A nanobody against a translation elongation factor-like protein

A surface that mixes small nonpolar side chains with charged ones poses a double problem: a binder must cover the greasy parts without burying a charge that has no partner. The target here, a translation elongation factor-like protein from the Parcubacteria group, offers such a surface, built largely from strands and their connecting loops.

Target sequence: MEKEIGKVVHYFDHVQAAVVALTADLKIGDTVKFVRHDEEVFHQKVESMQIEHKAVTEAKAGEETAIKVEHKVKQGTIVYKIEE

Starting nanobody sequence: QVQLQESGGGLVQAGDSLRLSCTTSGSIFSSYAMGWFRQAPGEEREFGASIYPDGDTLYADSVKGRFTISRDNAKNTVYLQMNSLKAEDTAVYYCAAKIQNPRRLGRRFKYWGQGTQVTVSS

The predicted pose of the binder on its target:
Amino acid sequence: MEKEIGKVVHYFDHVQAAVVALTADLKIGDTVKFVRHDEEVFHQKVESMQIEHKAVTEAKAGEETAIKVEHKVKQGTIVYKIEE
Amino acid sequence: QVQLQESGGGLVQAGDSLRLSCTTSGSIFSSYAMGWFRQAPGEEREFGASIYPDGDTLYADSVKGRFTISRDNAKNTVYLQMNSLKAEDTAVYYCAAKIQNPRRLGRRFKYWGQGTQVTVSS
């Protein structure tokens, strides 16, 4: 089951981090899927999150969190959390 | 630095619509991401909707399809159009703002209004 949890609002290439504006809570260990034009670009486990340059283990709806990502993502990419 | 003033709250019946407004006192409103949060009695404040300077919008699942956030940069105002209101939407609604800064890894909403009460009776 998949739940939309946010949208990529920025990408920092030199640190390979996507800034995700959240509409639902997210935490380290969650699996997320990045989607454009209704097709999956990739999915990964959340292993690194930052807010305001500080590492966090969770972020709440309405916050922005920078997530280390395995692949470049574009602004506007929709983020889903994969739930079992 | 930035002052936010909400208006448009009130008492309505389930199924009704309301439009909230939030006027900002900032010289660079167009650079702000704006949001609406709400807090029901005894609960934590929860995210409702946000709108970014480029016009991108985000919605919590509980309001998606019923609420529409919009902005008018000429009036330094953000709006929340609330349709098909339910008793569960009863809350104090807060306007919030943050400056978008592409050089920072994630930002929290920093500026908050005083809130406007929305009460939905059945």
């Amino acid at each position: 089951m998949e739940k939309e949890i946010g949208k990529v609002v920025h990408y920092f290439d030199h640190v390979q981090a996507a800034v995700v504006a959240l509409t639902a809570d997210l935490k380290i260990g969650d699996t997320v899927k990045f989607v454009r034009h209704d097709e999956e670009v990739f999915h990964q486990k959340v292993e690194s999150m930052q807010i305001e340059h500080k590492a966090v283990t969770e972020a709440k709806a309405g916050e922005e969190t920078a997530i280390k990502v395995e692949h470049k993502v574009k602004q506007g990419t929709i983020v889903y959390k994969i739930e079992e | 630095q930035v002052q936010l003033q909400e208006s448009g709250g009130g008492l309505v019946q389930a199924g009704d619509s309301l439009r909230l407004s939030c006027t900002t006192s900032g010289s660079i409103f167009s650079s702000y991401a704006m949001g609406w949060f709400r807090q029901a009695p005894g609960e934590e404040r929860e995210f409702g909707a946000s709108i970014y300077p480029d016009g991108d919008t985000l919605y919590a699942d509980s309001v998606k399809g019923r609420f529409t956030i919009s902005r008018d940069n000429a009036k330094n105002t953000v709006y929340l159009q609330m349709n098909s209101l339910k008793a569960e939407d009863t809350a104090v609604y807060y306007c919030a703002a943050k400056i978008q800064n592409p050089r920072r890894l994630g930002r929290r909403f920093k500026y908050w209004g005083q809130g406007t009460q929305v009460t939905v009776s059945s």

Residues are numbered sequentially along each chain, not by an antibody scheme. Every structure and every effect on binding described here comes from computation, not experiment. All mutations are in the binder, and each mutant is built on and compared with the best design so far.

The first mutant, Y52L, replaces a CDR2 tyrosine that lies against target Val9, Ala21 and Glu64 and hydrogen-bonds to the glutamate. Predicted affinity is essentially unchanged, and the starting design stays. The leucine reaches only Val9, but binder Gln100 now bonds to target Glu64 and binder Asp56 pairs with target Lys7, which may compensate.

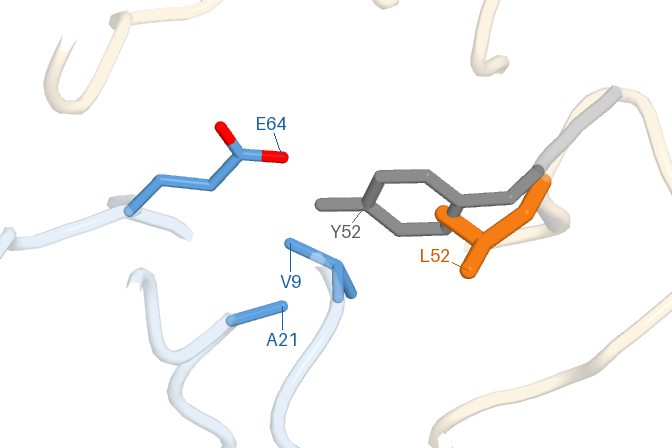
Y52L beside target Val9, Ala21 and Glu64, with the old side chain gray, the new one orange and target residues blue. In every panel, a dashed line is a polar contact in that particular model; the description keeps to bonds found in a majority of the models.

Y52V+D56Y+R104Y changes the same tyrosine, along with Asp56, which grazes target Lys7 and Gln75, and CDR3 Arg104, which rests on target His53. The mutant is predicted to bind far worse. No reliable binding geometry emerges, so contacts cannot explain the loss.

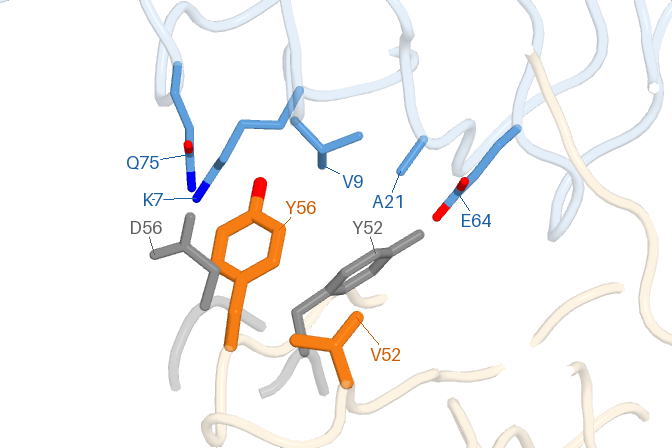
Y52V and D56Y with target Lys7, Val9, Ala21, Glu64 and Gln75.

Y52R+L58D+R108L alters Tyr52 again, with two other binder residues. Leu58 covers target Gly6, Lys7, Ala21 and Thr23, while Arg108 touches target Ile51, bonds to Glu52 through the backbone and forms a salt bridge with Glu63. The predicted loss is large, and the complex cannot be modelled with confidence. Putting charges on a mostly nonpolar patch while removing a salt bridge is a plausible cause.

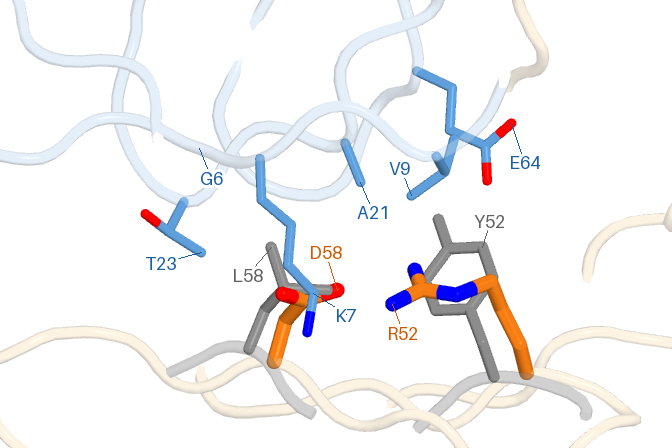
L58D and Y52R with target Gly6, Lys7, Val9, Ala21, Thr23 and Glu64.

L105Y replaces a CDR3 leucine that sits against target Phe12, His53 and Ala66 and makes a backbone hydrogen bond with Glu52. This mutant is predicted to bind better and becomes the best design so far. The tyrosine lies across target Val9, His10, Phe12 and Val19, and its broader ring probably covers this largely nonpolar area more fully. Binder Gln100 and Gly106 also gain bonds to target Glu64, and binder Asp56 pairs with target Lys7.

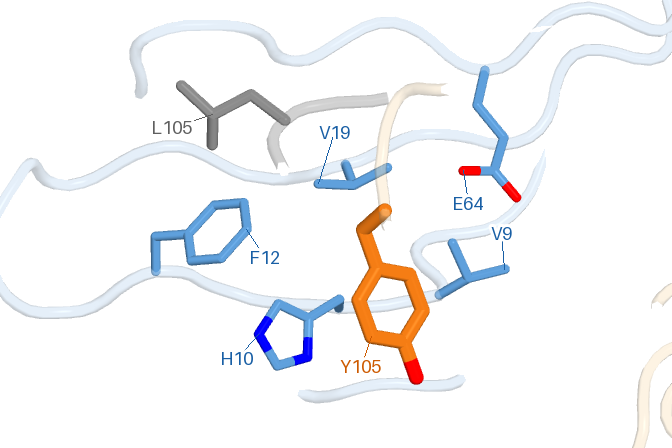
L105Y with target Val9, His10, Phe12, Val19 and Glu64, the old binder laid onto the new pose.

D56E lengthens the binder aspartate that now pairs with target Lys7. Predicted affinity holds steady, and the mutation is not kept. Glutamate makes the same salt bridge, suggesting that the flexible lysine accommodates either length.

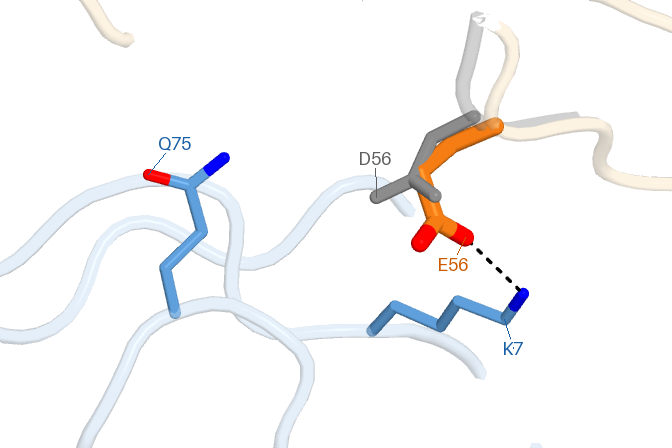
D56E with target Lys7 and Gln75.

Y59R+Y105N+R108T changes Tyr59, which only brushes target Thr23, the newly placed Tyr105, and Arg108, the partner of target Glu63. Predicted affinity falls. Arg59 remains peripheral, Asn105 hydrogen-bonds to target Gln50 and His53, and Thr108 bonds to target Glu52. These polar contacts apparently do not repay the loss of the ring and the Glu63 salt bridge.

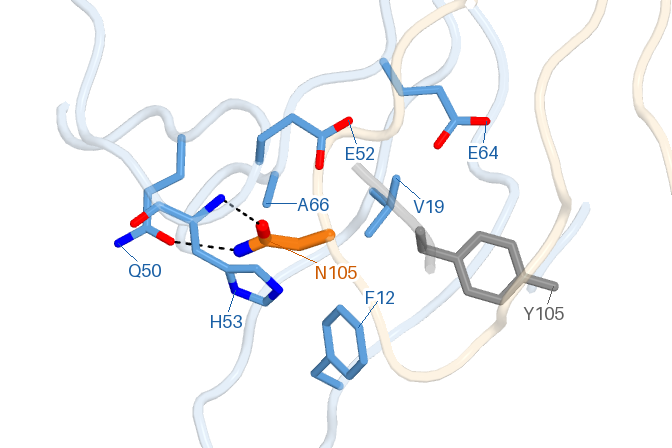
Y105N with target Phe12, Val19, Gln50, Glu52, His53, Glu64 and Ala66.

In S31R+Y32L+Q100N+R107E, the CDR1 residues Ser31 and Tyr32 have no lasting target contact, Gln100 bonds to target Glu64, and Arg107 leans on target Glu52. The result is a predicted gain, and all four mutations are carried forward. CDR1 still stands clear, Asn100 hardly reaches Glu64, and Glu107 makes a backbone bond to Glu64 while sitting near the like charge of Glu52. Binder Pro102 gains a backbone bond to target His10, and Tyr105 settles against target Phe12, Gln50, His53 and Ala66. The new side chains' contacts do not explain the gain, which may reflect a rearranged loop.

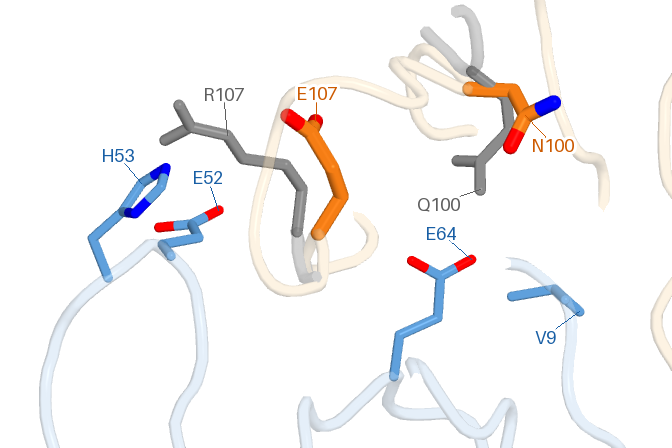
R107E and Q100N with target Val9, Glu52, His53 and Glu64.

L58I+Y105L+F109G changes Leu58, on target Ala21 and Thr23, Tyr105, in its site beside target Phe12, and Phe109, on target Gly62. The mutant is expected to be a much weaker binder, with no dependable placement on the target. Removing two aromatic rings may cost both contact surface and support for CDR3.

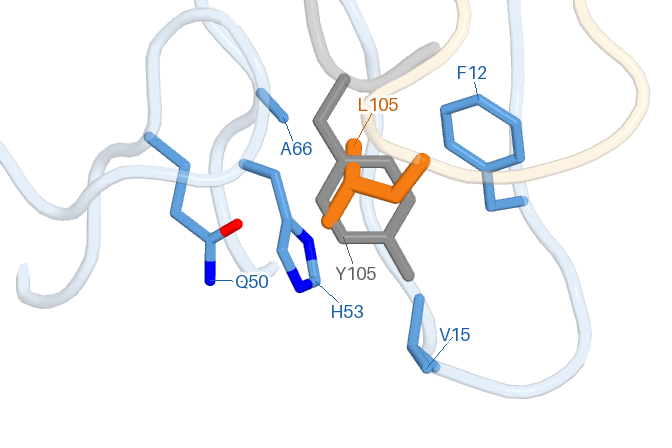
Y105L with target Phe12, Val15, Gln50, His53 and Ala66.

R103A trims a CDR3 arginine that skims target Phe12 and His53. The prediction is about the same, so the mutation is set aside. Ala103 bonds to His53 through the backbone, and the long charged side chain seems dispensable.

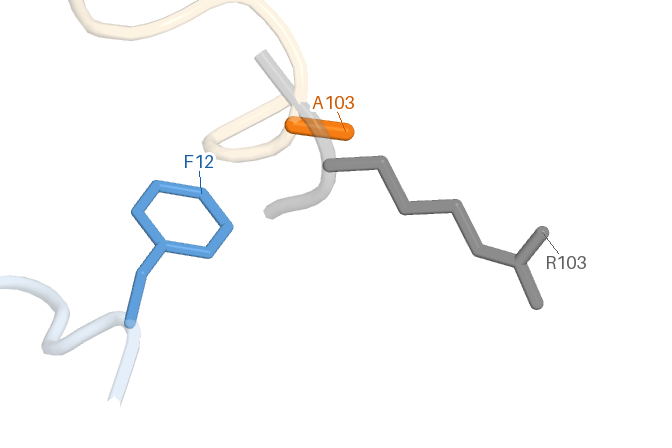
R103A beside target Phe12.

Y52N+Y105Q+E107Y replaces the binder tyrosines next to target Glu64 and Phe12, together with the glutamate close to target Glu52. Predicted affinity falls steeply. Asn52 makes no lasting contact, Gln105 moves to target His10 and Val19, and Tyr107 rests on target Glu52. Any relief of charge repulsion is probably outweighed by exchanging two rings for small polar groups.

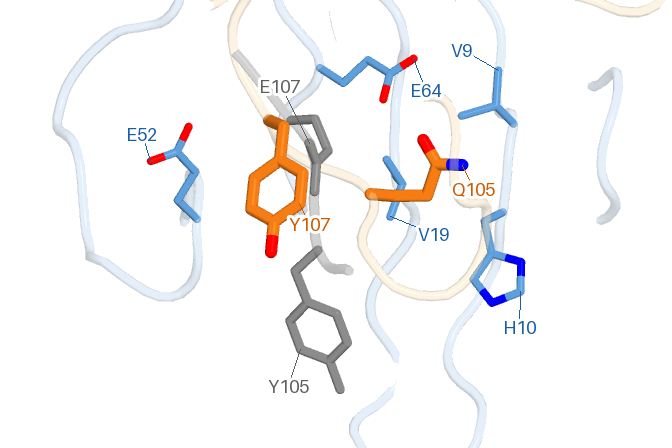
Y105Q and E107Y with target Val9, His10, Val19, Glu52 and Glu64, the old binder laid onto the new pose.

F109S changes only the phenylalanine that touches target Gly62. It is predicted to bind far more weakly. The serine just brushes target Glu52, while binder Pro102 loses its bond to target His10 and binder Tyr105 its backbone bond to Glu52. Such distant effects from a residue with little direct contact suggest that the ring holds CDR3 in shape.

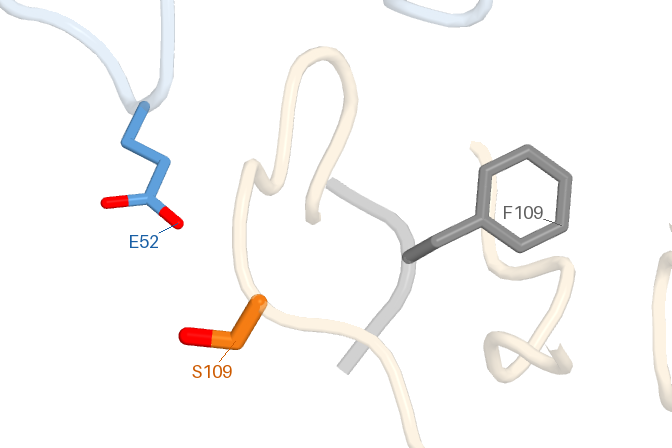
F109S beside target Glu52, the old binder laid onto the new pose.

K98R+G106H+R108Y+F109Q alters the binder's salt bridges from Lys98 to target Glu64 and from Arg108 to target Glu63, along with Gly106, backbone-bonded to target Glu52, and Phe109, on target Gly62. A large predicted loss follows, with no trustworthy model of the complex. Losing Phe109 might suffice, although the other mutations could contribute.

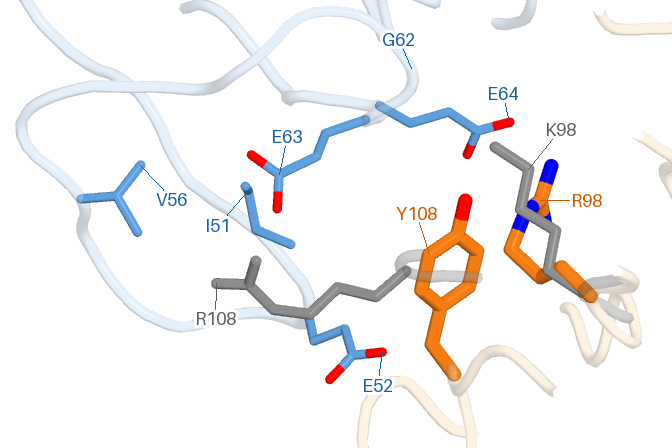
R108Y and K98R with target Ile51, Glu52, Val56, Gly62, Glu63 and Glu64, the mutant laid onto the earlier design's pose.

L58F+R103G+R104M replaces the leucine on target Ala21 and Thr23 and two arginines that pass lightly over target Phe12 and His53. The mutant is predicted to bind more tightly and becomes the best design so far. Phe58 extends to target Lys7, Gly103 makes a backbone bond to His53, and Met104 lies against target Glu52 and His53, pairing its backbone with both. Binder Asp61 also gains a salt bridge with target Lys3. Broader coverage and closer backbone pairing probably help, but the credit cannot be divided among the mutations.

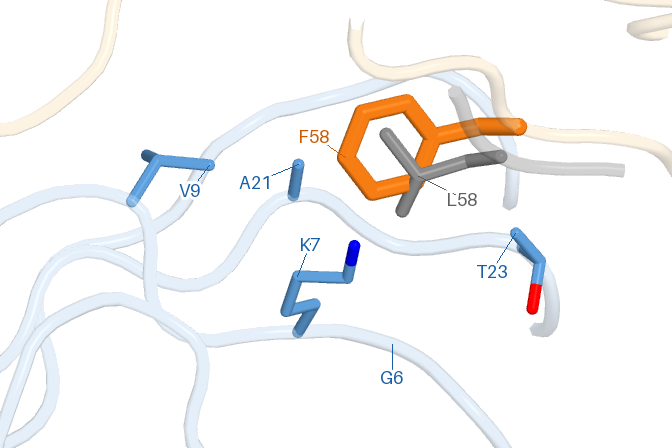
L58F with target Gly6, Lys7, Val9, Ala21 and Thr23.

Y52L+F58M+N100P+Y105I changes Tyr52, bonded to target Glu64, Phe58, spanning target Lys7, Ala21 and Thr23, Asn100, at the fringe of Glu64, and Tyr105, beside target Phe12. It is predicted to bind much worse. Leu52 and Pro100 have no lasting contact, Met58 misses Lys7, and Ile105 keeps most of the tyrosine's neighbors but not target Gln50. Y52L was neutral in the starting design, so the other mutations or their combination seem the likelier cause.

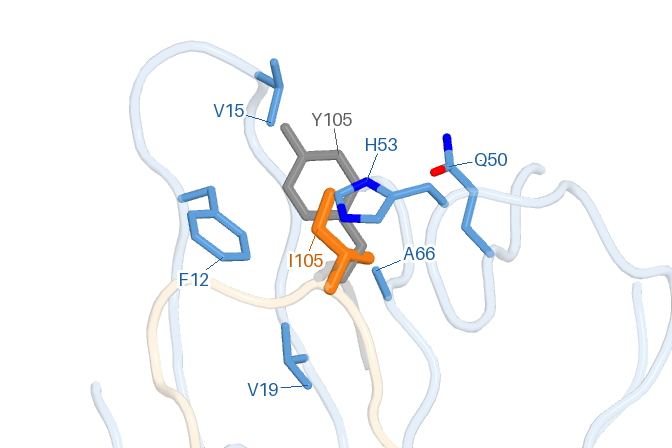
Y105I with target Phe12, Val15, Val19, Gln50, His53 and Ala66.

Y52F+F58L+F109Y removes the hydroxyl from the tyrosine bonded to target Glu64, shrinks the residue over target Ala21, and adds a hydroxyl to the ring near target Gly62. This gives a predicted loss. Phe52 meets target Val9 and Ala21, Leu58 keeps the same neighbors, and Tyr109 touches Gly62. Target Glu64 loses its bonds to binder residues 52 and 107, and the Lys3 salt bridge disappears, which may account for the decline.

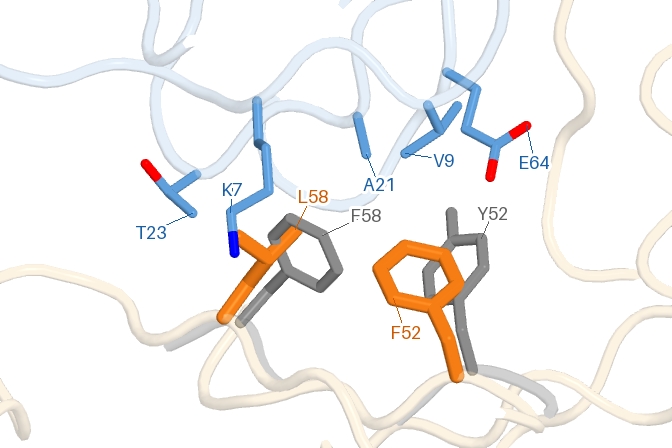
F58L and Y52F with target Lys7, Val9, Ala21, Thr23 and Glu64.

F58D+K98G+N100F+R108K changes the ring over target Ala21, the lightly engaged Asn100, and the binder partners of target Glu64 and Glu63. Predicted affinity drops sharply, and no convincing complex forms in the model. Aspartate probably suits the nonpolar patch poorly, and glycine cannot replace the charge of Lys98.

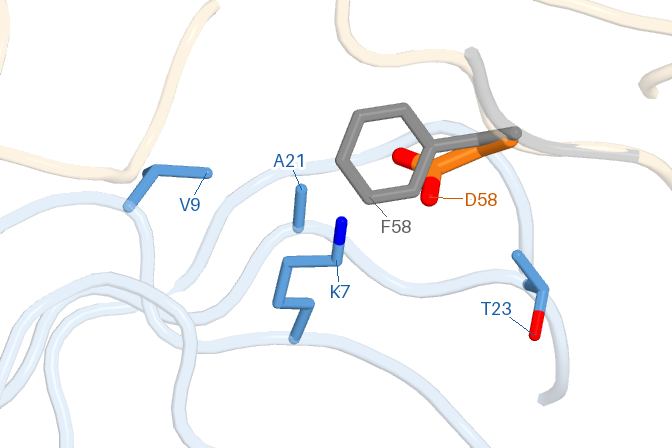
F58D with target Lys7, Val9, Ala21 and Thr23, the mutant laid onto the earlier design's pose.

M104L+Y105H+K110Y replaces Met104, paired with the backbone of target Glu52 and His53, Tyr105, beside target Phe12, and Lys110, which forms a salt bridge with Glu52. The mutant is expected to be a far weaker binder. His105 stays in the site and bonds to target Gln50, but Leu104 loses the backbone pairing and Tyr110 offers Glu52 only a neutral hydrogen bond and side-chain contact. A looser hold on this target loop is the likely reason.

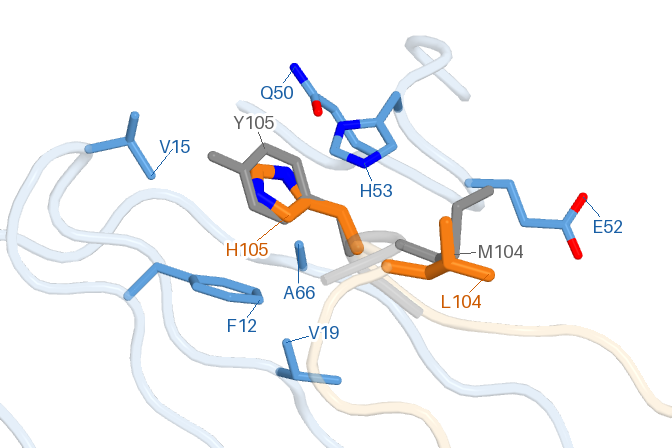
Y105H and M104L with target Phe12, Val15, Val19, Gln50, Glu52, His53 and Ala66.

Y52F+N100H+G103E+Y105Q changes Tyr52 and Asn100, both near target Glu64, Gly103, bonded to target His53, and Tyr105, beside target Phe12. It is predicted to bind worse. Phe52 touches Glu64 without a hydrogen bond, His100 remains marginal, Glu103 loses contact, and Gln105 stays in the site without the backbone bond to target Glu52. The cost may be spread over these lost bonds.

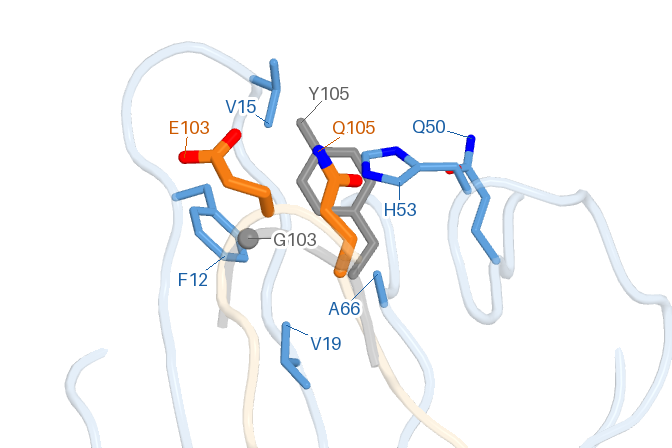
Y105Q and G103E with target Phe12, Val15, Val19, Gln50, His53 and Ala66.

The best design overall carries S31R+Y32L+L58F+Q100N+R103G+R104M+L105Y+R107E. It is predicted to bind far better than the starting nanobody, and its interface is modelled with confidence.

Final sequence: QVQLQESGGGLVQAGDSLRLSCTTSGSIFSRLAMGWFRQAPGEEREFGASIYPDGDTFYADSVKGRFTISRDNAKNTVYLQMNSLKAEDTAVYYCAAKINNPGMYGERFKYWGQGTQVTVSS

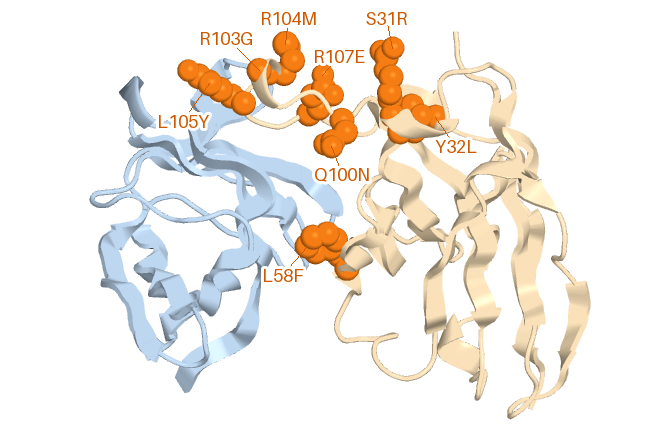
The final complex, with the target pale blue, the binder pale orange and side chains that differ from the start as orange spheres.

The predictions favor a CDR3 whose backbone, at binder positions 103 to 106, bonds to target Glu52 and His53, with Gly103 and Met104 present in the best combination. They favor tyrosine at 105, beside target Phe12 and Ala66, and phenylalanine at 109, apparently as a support for the loop. A nonpolar residue at 58, phenylalanine in the best design, covers target Ala21 and Thr23 alongside framework Phe47.

Around these contacts, the favored design pairs binder Lys98, Arg108 and Lys110 with target Glu64, Glu63 and Glu52, and binder Asp56 and Asp61 with target Lys7 and Lys3. Tyr52 adds a hydrogen bond to target Glu64, although leucine was tolerated there in the starting design. Position 56 accepts either acid, and 103 does not need arginine. The predictions argue most directly against serine at 109. On the weaker evidence of combined mutations, they also disfavor aspartate at 58, smaller residues at 105, and removal of the positive charges that face the target's glutamates.